A binder for this site had to handle a chemically mixed surface, where valine and tryptophan side chains lay beside acidic residues, polar amides and exposed backbone. Greasy groups gain from being buried, while polar groups need new partners when they lose their water. The target was a bacterial PD-(D/E)XK endonuclease-like domain-containing protein, and the binder was a 91-residue miniprotein. Nothing was tested at the bench: every structure and every effect on binding came from a model.

Target sequence: MNNSDDILPGYARVTEVLQPYTSFDGIDPAVLAKAADRGTRVHKYCELYTQNLLIEKVEDDCRPYVESFVQWFDTMVEEVWVSEMRLSCSKYLITGKLDMVATIKGDKTETLIDLKTPQQASLSWQLQTAAYRYLMRASQGIEISRRICLLLDREGKLPKIVEYTHHEADERLFLGAVELFHFFK

Starting binder: DEKKLKRAIKFFKFQFKQLINLLKQIANGDEKSPFLYRPKNMLKKVDRSERAFERLDKFLDENGIDDPDLKFEIRQSIKILRRIKRYLESR

At the start, the binder's first helix ran past target Q140 and I142, across the V80–S83 strand and on to the N52 loop. A binder loop lay against target Y49, L54 and I55, and the second helix brought arginines to target D74, E78 and E79. Each round applied edits to the binder that ranked best so far, the current lead.

Round 1 made R7T, K13E and Q18S, and the thing to know is that they strengthened the predicted interaction. R7 had rested on target I142, whereas the short T7 hydrogen-bonded to both the backbone and side chain of target Q140. S18 lost the glutamine's contact with target Q51 but kept a backbone hydrogen bond to N52, and position 13 had no lasting contact in either form. Elsewhere, binder K3 gained a bond to the target A138 backbone, while K10 lost its bond to target Q140. The threonine may have helped, though it was not tested alone. This became the current lead.

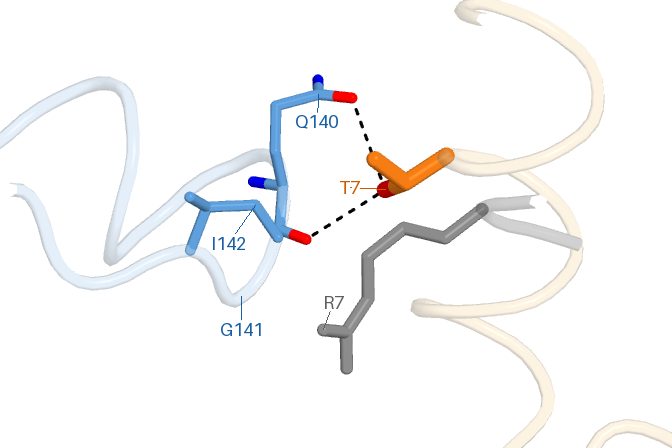
R7T beside target Q140, G141 and I142, with the old side chain in gray, the new one in orange and target residues in blue. Here and below, any dashes link polar atoms that lie close in one sampled model; the text follows the consensus of the predictions, so the two can differ.

In round 2, K4N, N21H and R55M appeared to compromise predicted binding severely. K4 had only grazed target G141, N21 had hydrogen-bonded to the target Q51 backbone, and R55 had lain on target W81 while pairing with E110. Methionine cannot form that salt bridge, but the model could not place the variant reliably, so the cause stayed uncertain. The lead stood.

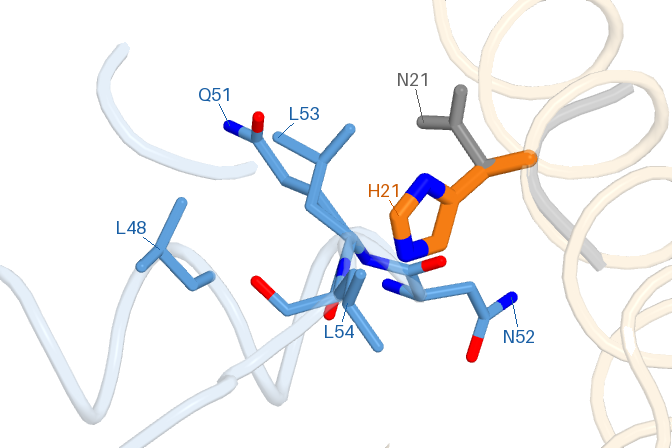
N21H overlaid on the lead's pose, near target Q51, N52 and L53.

Consider round 3, with K10N and L22F. Relative to the current lead, predicted affinity was lowered. The long K10 side chain had leaned on target M85, which the shorter asparagine hardly reached. F22 sat against target N52 just as leucine had. Lost reach or an awkward fit for the ring could have been responsible, and neither edit was kept.

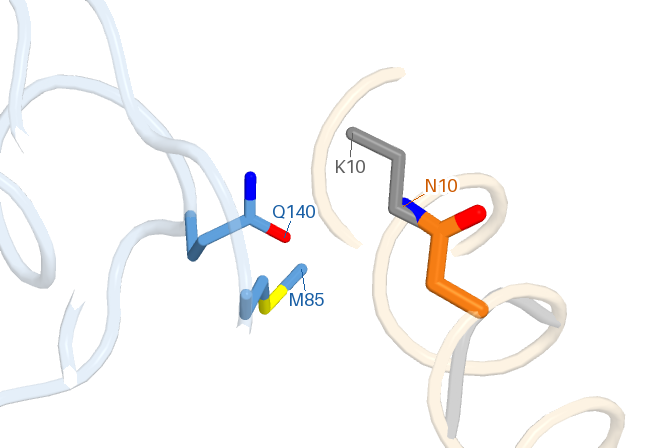
K10N with target M85 and Q140.

Round 4's F14L, L22E and F35L are worth a look, because they greatly impaired modelled binding. F14 had spread across target Q51 and V80–S83, L22 had touched target N52, and F35 had met target V66 and E67. No dependable pose emerged. Shrinking both rings while adding a charge at the interface plausibly cost too much nonpolar contact, and the edits were dropped.

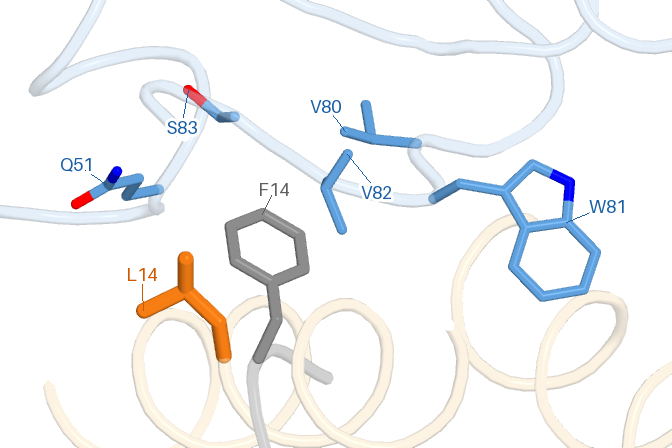
F14L overlaid on the lead's pose, against target Q51 and V80–S83.

A quick pass on round 5: L22H, K45Y and L56V seemed to hurt predicted binding badly. In the lead, these positions had touched target N52, Y49 and W81, respectively. Valine is shorter than leucine and less suited to a helix, while tyrosine is much bulkier than lysine. With the variant's placement uncertain, these were only possible explanations. The lead was unchanged.

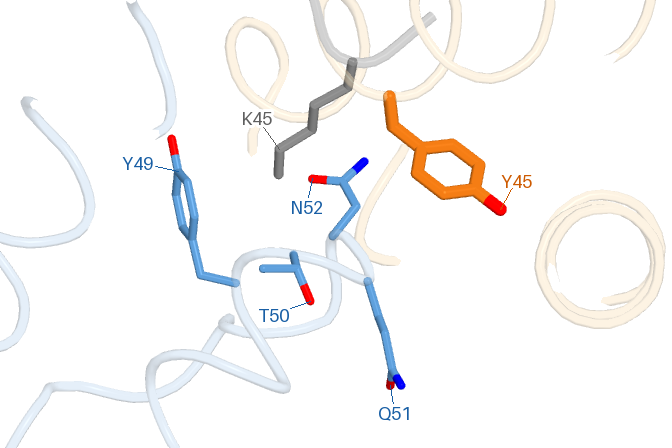
K45Y near target Y49, T50, Q51 and N52.

The thing to know about round 6, K3I and Q25E, is that it left the predicted interaction about where it was. I3 still touched target Q140 but lacked lysine's hydrogen bond to the A138 backbone. E25 lost glutamine's bond to the target N52 backbone and only brushed that residue. Neither bond seemed essential, although offsetting effects could not be excluded. The lead stayed.

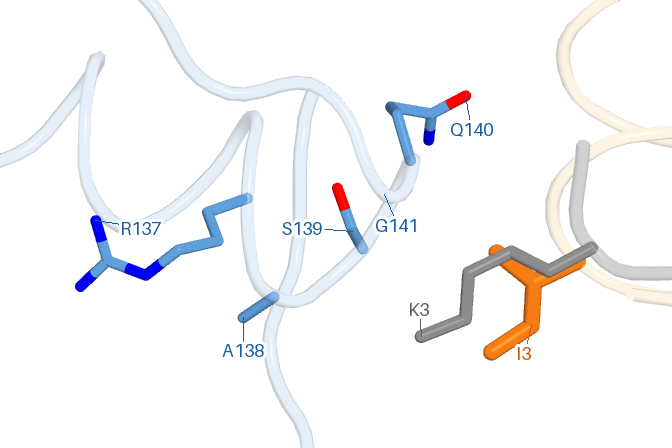
K3I beside target A138, S139 and Q140.

In round 7, F14Y, Q15L and Q25S appeared to compromise computed binding heavily. Y14 kept most of phenylalanine's contacts but lost target S83, and S25 still bonded to the target N52 backbone. L15 touched target W81 but gave up glutamine's hydrogen bonds to the V80 and W81 backbone. Covering a strand edge with a side chain that cannot hydrogen-bond was a likely cost, as was accommodating tyrosine's hydroxyl. All were discarded.

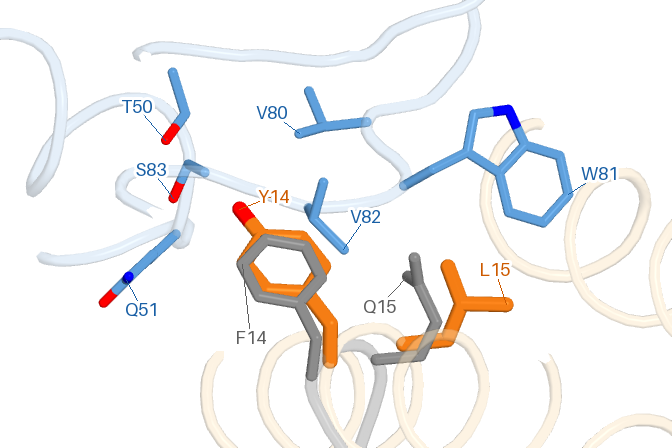
F14Y and Q15L along target V80–S83, with Q51 nearby.

Consider Q25I and N41Q, from round 8. Against the current lead, predicted affinity was raised. I25 gave up the backbone hydrogen bond but still nestled against target N52. N41 had scarcely reached target Y49 and D74, whereas glutamine, one methylene longer, hydrogen-bonded to D74. Binder R51 also gained a salt bridge to target E78. Better reach toward the acidic patch offered a reasonable explanation, though the credit could not be divided. Both edits entered the lead.

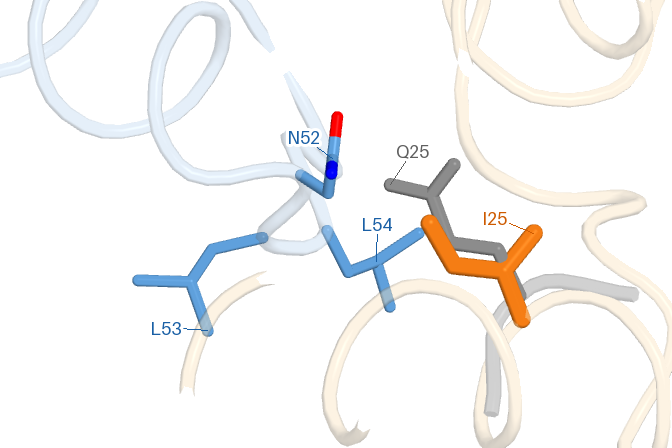
Q25I next to target N52, L53 and L54.

Round 9 is worth a look because F14L, K45N and A52D sharply impaired predicted binding, leaving no trustworthy pose. Leucine again replaced the broad ring over the target strand. K45 had been hydrogen-bonding to target N52 and the Y49 backbone, a reach asparagine might not match. Binder A52 had sat against target E79, so aspartate probably put like charges together. None was retained.

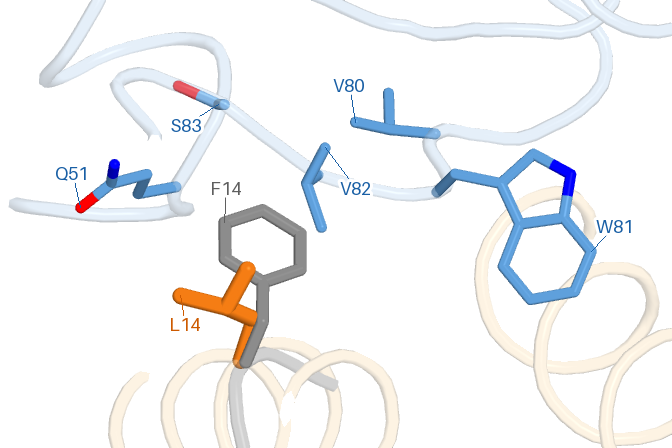
F14L superposed on the lead's pose, with target Q51, V80, W81, V82 and S83.

A quick pass on round 10: S18I, L22N and A52N seemed to hurt modelled binding greatly. S18 and L22 had both met target N52, and binder A52 had touched target E79. Larger side chains at 18 and 52 may have crowded the interface, while position 22 lost its nonpolar character. The model gave no firm placement to check this against, and the lead held.

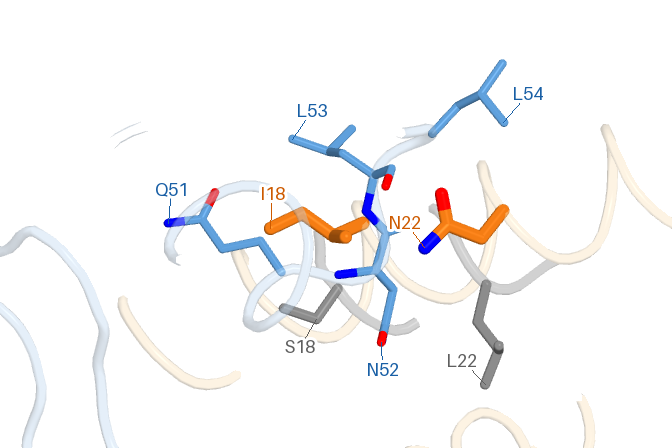
S18I and L22N overlaid on the lead's pose, beside target Q51–L54.

The thing to know about F11Y, S18Q and F35Y, in round 11, is that they greatly weakened the predicted interaction. F35 had by now settled among target Y49, V58, V66, E67 and V70, but tyrosine retained only V58. Y11 kept target W81 and lost V82. Q18 regained its original contact with target Q51, while binder F14 lost that contact and T7 lost its bond to the target Q140 side chain. The added hydroxyls may have suited these largely nonpolar spots poorly. The variant was set aside.

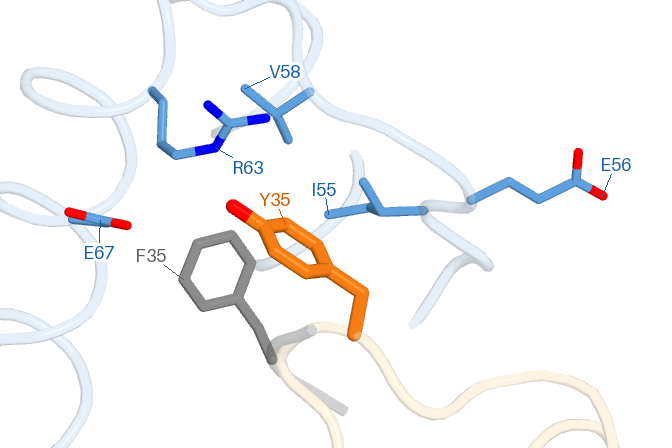
F35Y near target I55, V58 and E67, with the old binder laid onto the new pose.

In round 12, F35R, Q41M and R55K appeared to compromise predicted binding. R35 held no lasting contact where phenylalanine had made many, and M41 touched target D74 without hydrogen-bonding to it. K55 kept target W81 and the E110 salt bridge and added a bridge to E79. That gain apparently did not cover the losses, so the lead remained.

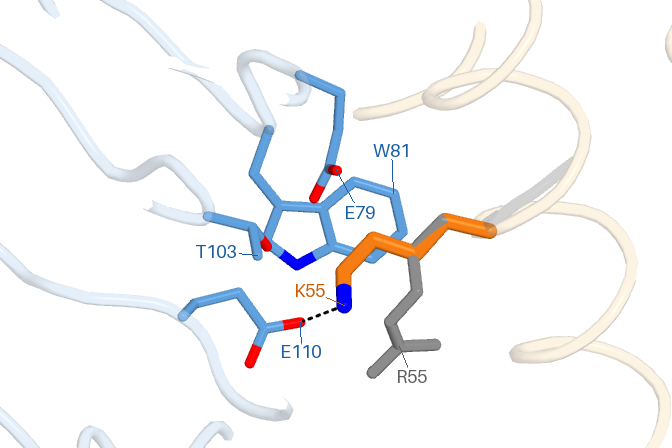
R55K among target E79, W81 and E110.

Consider round 13, with K44Y, R51Q and F59H. Compared with the current lead, expected affinity was far lower, and the pose was unresolved. K44 had lain against target D74, binder R51 had paired with target E78, and F59 had touched target W81 and I142. Removing positive charges near acids and putting a more polar ring beside hydrophobic residues could both have contributed. The edits went no further.

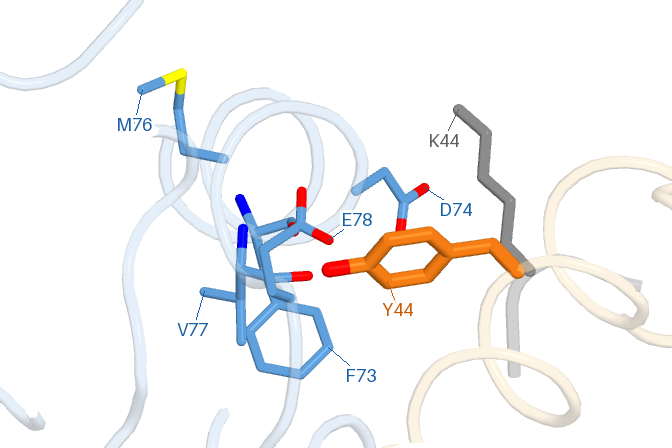
K44Y overlaid on the lead's pose, near target F73, D74 and E78.

T7K, F14M and R48G, in round 14, are worth a look because they severely impaired computed binding. T7 had been bonded to target Q140, F14 had covered the target strand, and R48 had stretched across target F73, E78 and E79 while bonding to the V77 backbone. Glycine removes that whole side chain and tends to loosen helices, and methionine lacks a flat face. No reliable pose showed which mattered most, and the lead was kept.

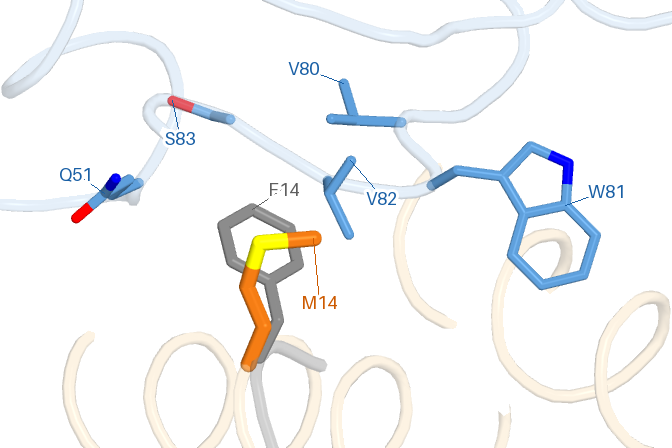
F14M laid onto the lead's pose, over target Q51 and V80–S83.

A quick pass on round 15: K3H, N21H and L36F seemed to hurt predicted binding. H3 lost the bond to the target A138 backbone and only skimmed S139–G141. H21 preserved asparagine's contacts with target Q51, N52 and L53, and F36 added target I55 to leucine's contact with Y49. The contacts did not fully explain the decline, since round 6 had lost the same A138 bond without evident cost. These edits were dropped.

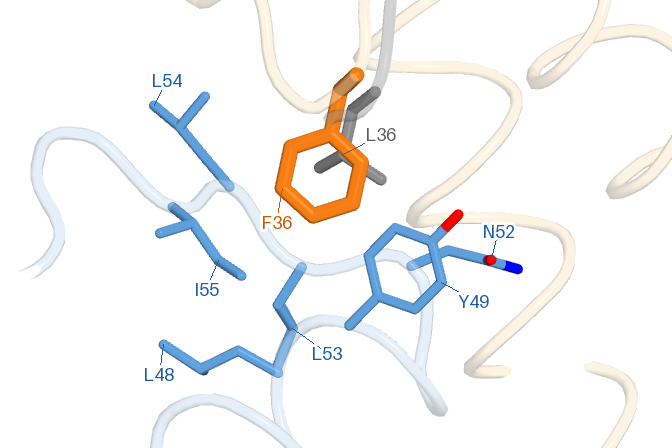
L36F beside target Y49, L54 and I55.

The thing to know about round 16, D1N, K4L and K44L, is that it strengthened the modelled interaction. Position 1 had no persistent target contact before or after. L4 rested on target G141, which lysine had only grazed, and L44 lay against target D74 as lysine had. Leucine favors helices and is easier to bury than a charge, which may have helped, though the contacts changed little. All three joined the lead.

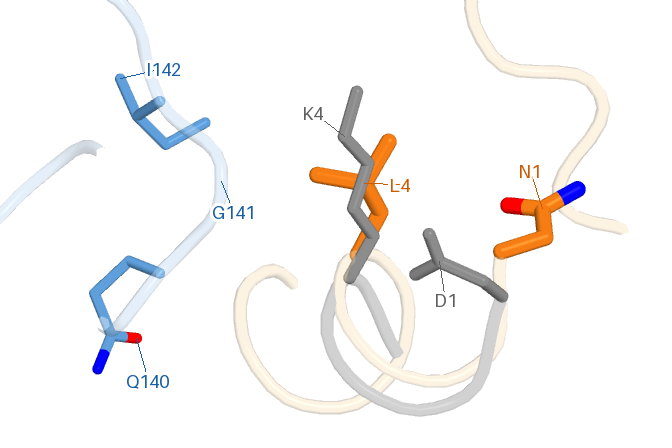
K4L and D1N, shown with target Q140, G141 and I142.

In round 17, F14Y, R48S and R51I appeared to compromise predicted binding drastically, and the model found no convincing placement. Binder R48 and R51 had formed salt bridges with target D74 and E78, along with hydrogen bonds to the V77 and E78 backbone. Serine lacks their reach, and isoleucine offers no polar group. Those probable losses came on top of adding a hydroxyl to the ring over the target strand. The lead was unchanged.

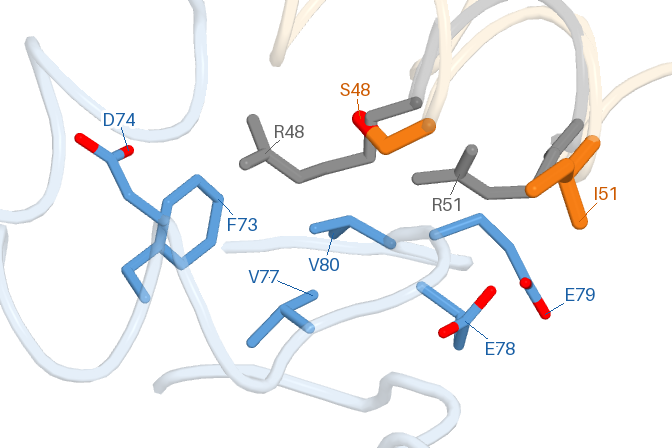
R48S and R51I overlaid on the lead's pose, facing target D74, V77, E78 and E79.

Consider K3E and Y37R, from round 18. Relative to the current lead, predicted affinity was lowered. K3 had touched target Q140 and bonded to the A138 backbone, while Y37 had lain on target L54 and bonded to the L53 and I55 backbone. Neither replacement held a stable contact. Glutamate cannot donate a hydrogen bond to a backbone carbonyl, and arginine may have been too flexible to stand in for the ring. Neither was kept.

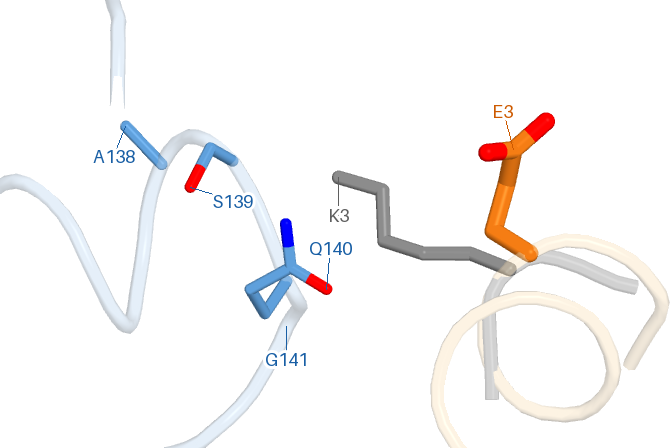
K3E near target A138, S139 and Q140.

The best design overall was the one from round 16, carrying D1N, K4L, R7T, K13E, Q18S, Q25I, N41Q and K44L. Its predicted binding was far better than the starting design's, and the model was confident in its interface.

Final binder: NEKLLKTAIKFFEFQFKSLINLLKIIANGDEKSPFLYRPKQMLLKVDRSERAFERLDKFLDENGIDDPDLKFEIRQSIKILRRIKRYLESR

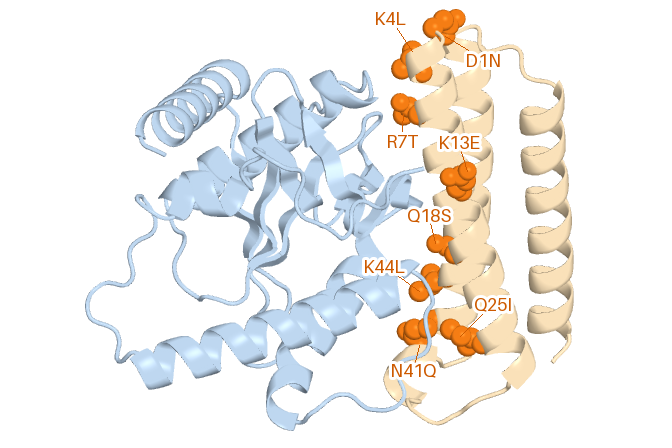
The final complex, with the target in pale blue, the binder in pale orange and side chains that differ from the start as orange spheres.

Edits always came in groups, so the lessons for single positions were inferences. The predictions favored phenylalanines at binder positions 11 and 14 over the target's V80–S83 strand, at 59 beside target W81 and I142, and at 35 near target V58. Every variant that replaced one fared worse, even with tyrosine. Around the target's N52 loop, they favored a small serine at 18, leucine at 22, isoleucine at 25 and tyrosine at 37. Leucine also suited positions 4 and 44.

For polar contacts, the predictions favored side chains of the right length to reach the target's backbone and acids: T7 at target Q140, Q15 at the strand edge, K45 at target Y49, Q41 at target D74, and R48 and R51 across the target's D74–E79 stretch. They argued against shrinking the phenylalanines or making them more polar, putting polar residues at 22, enlarging positions 18 and 52, placing an acid beside target E79, and stripping the arginines from the acidic patch.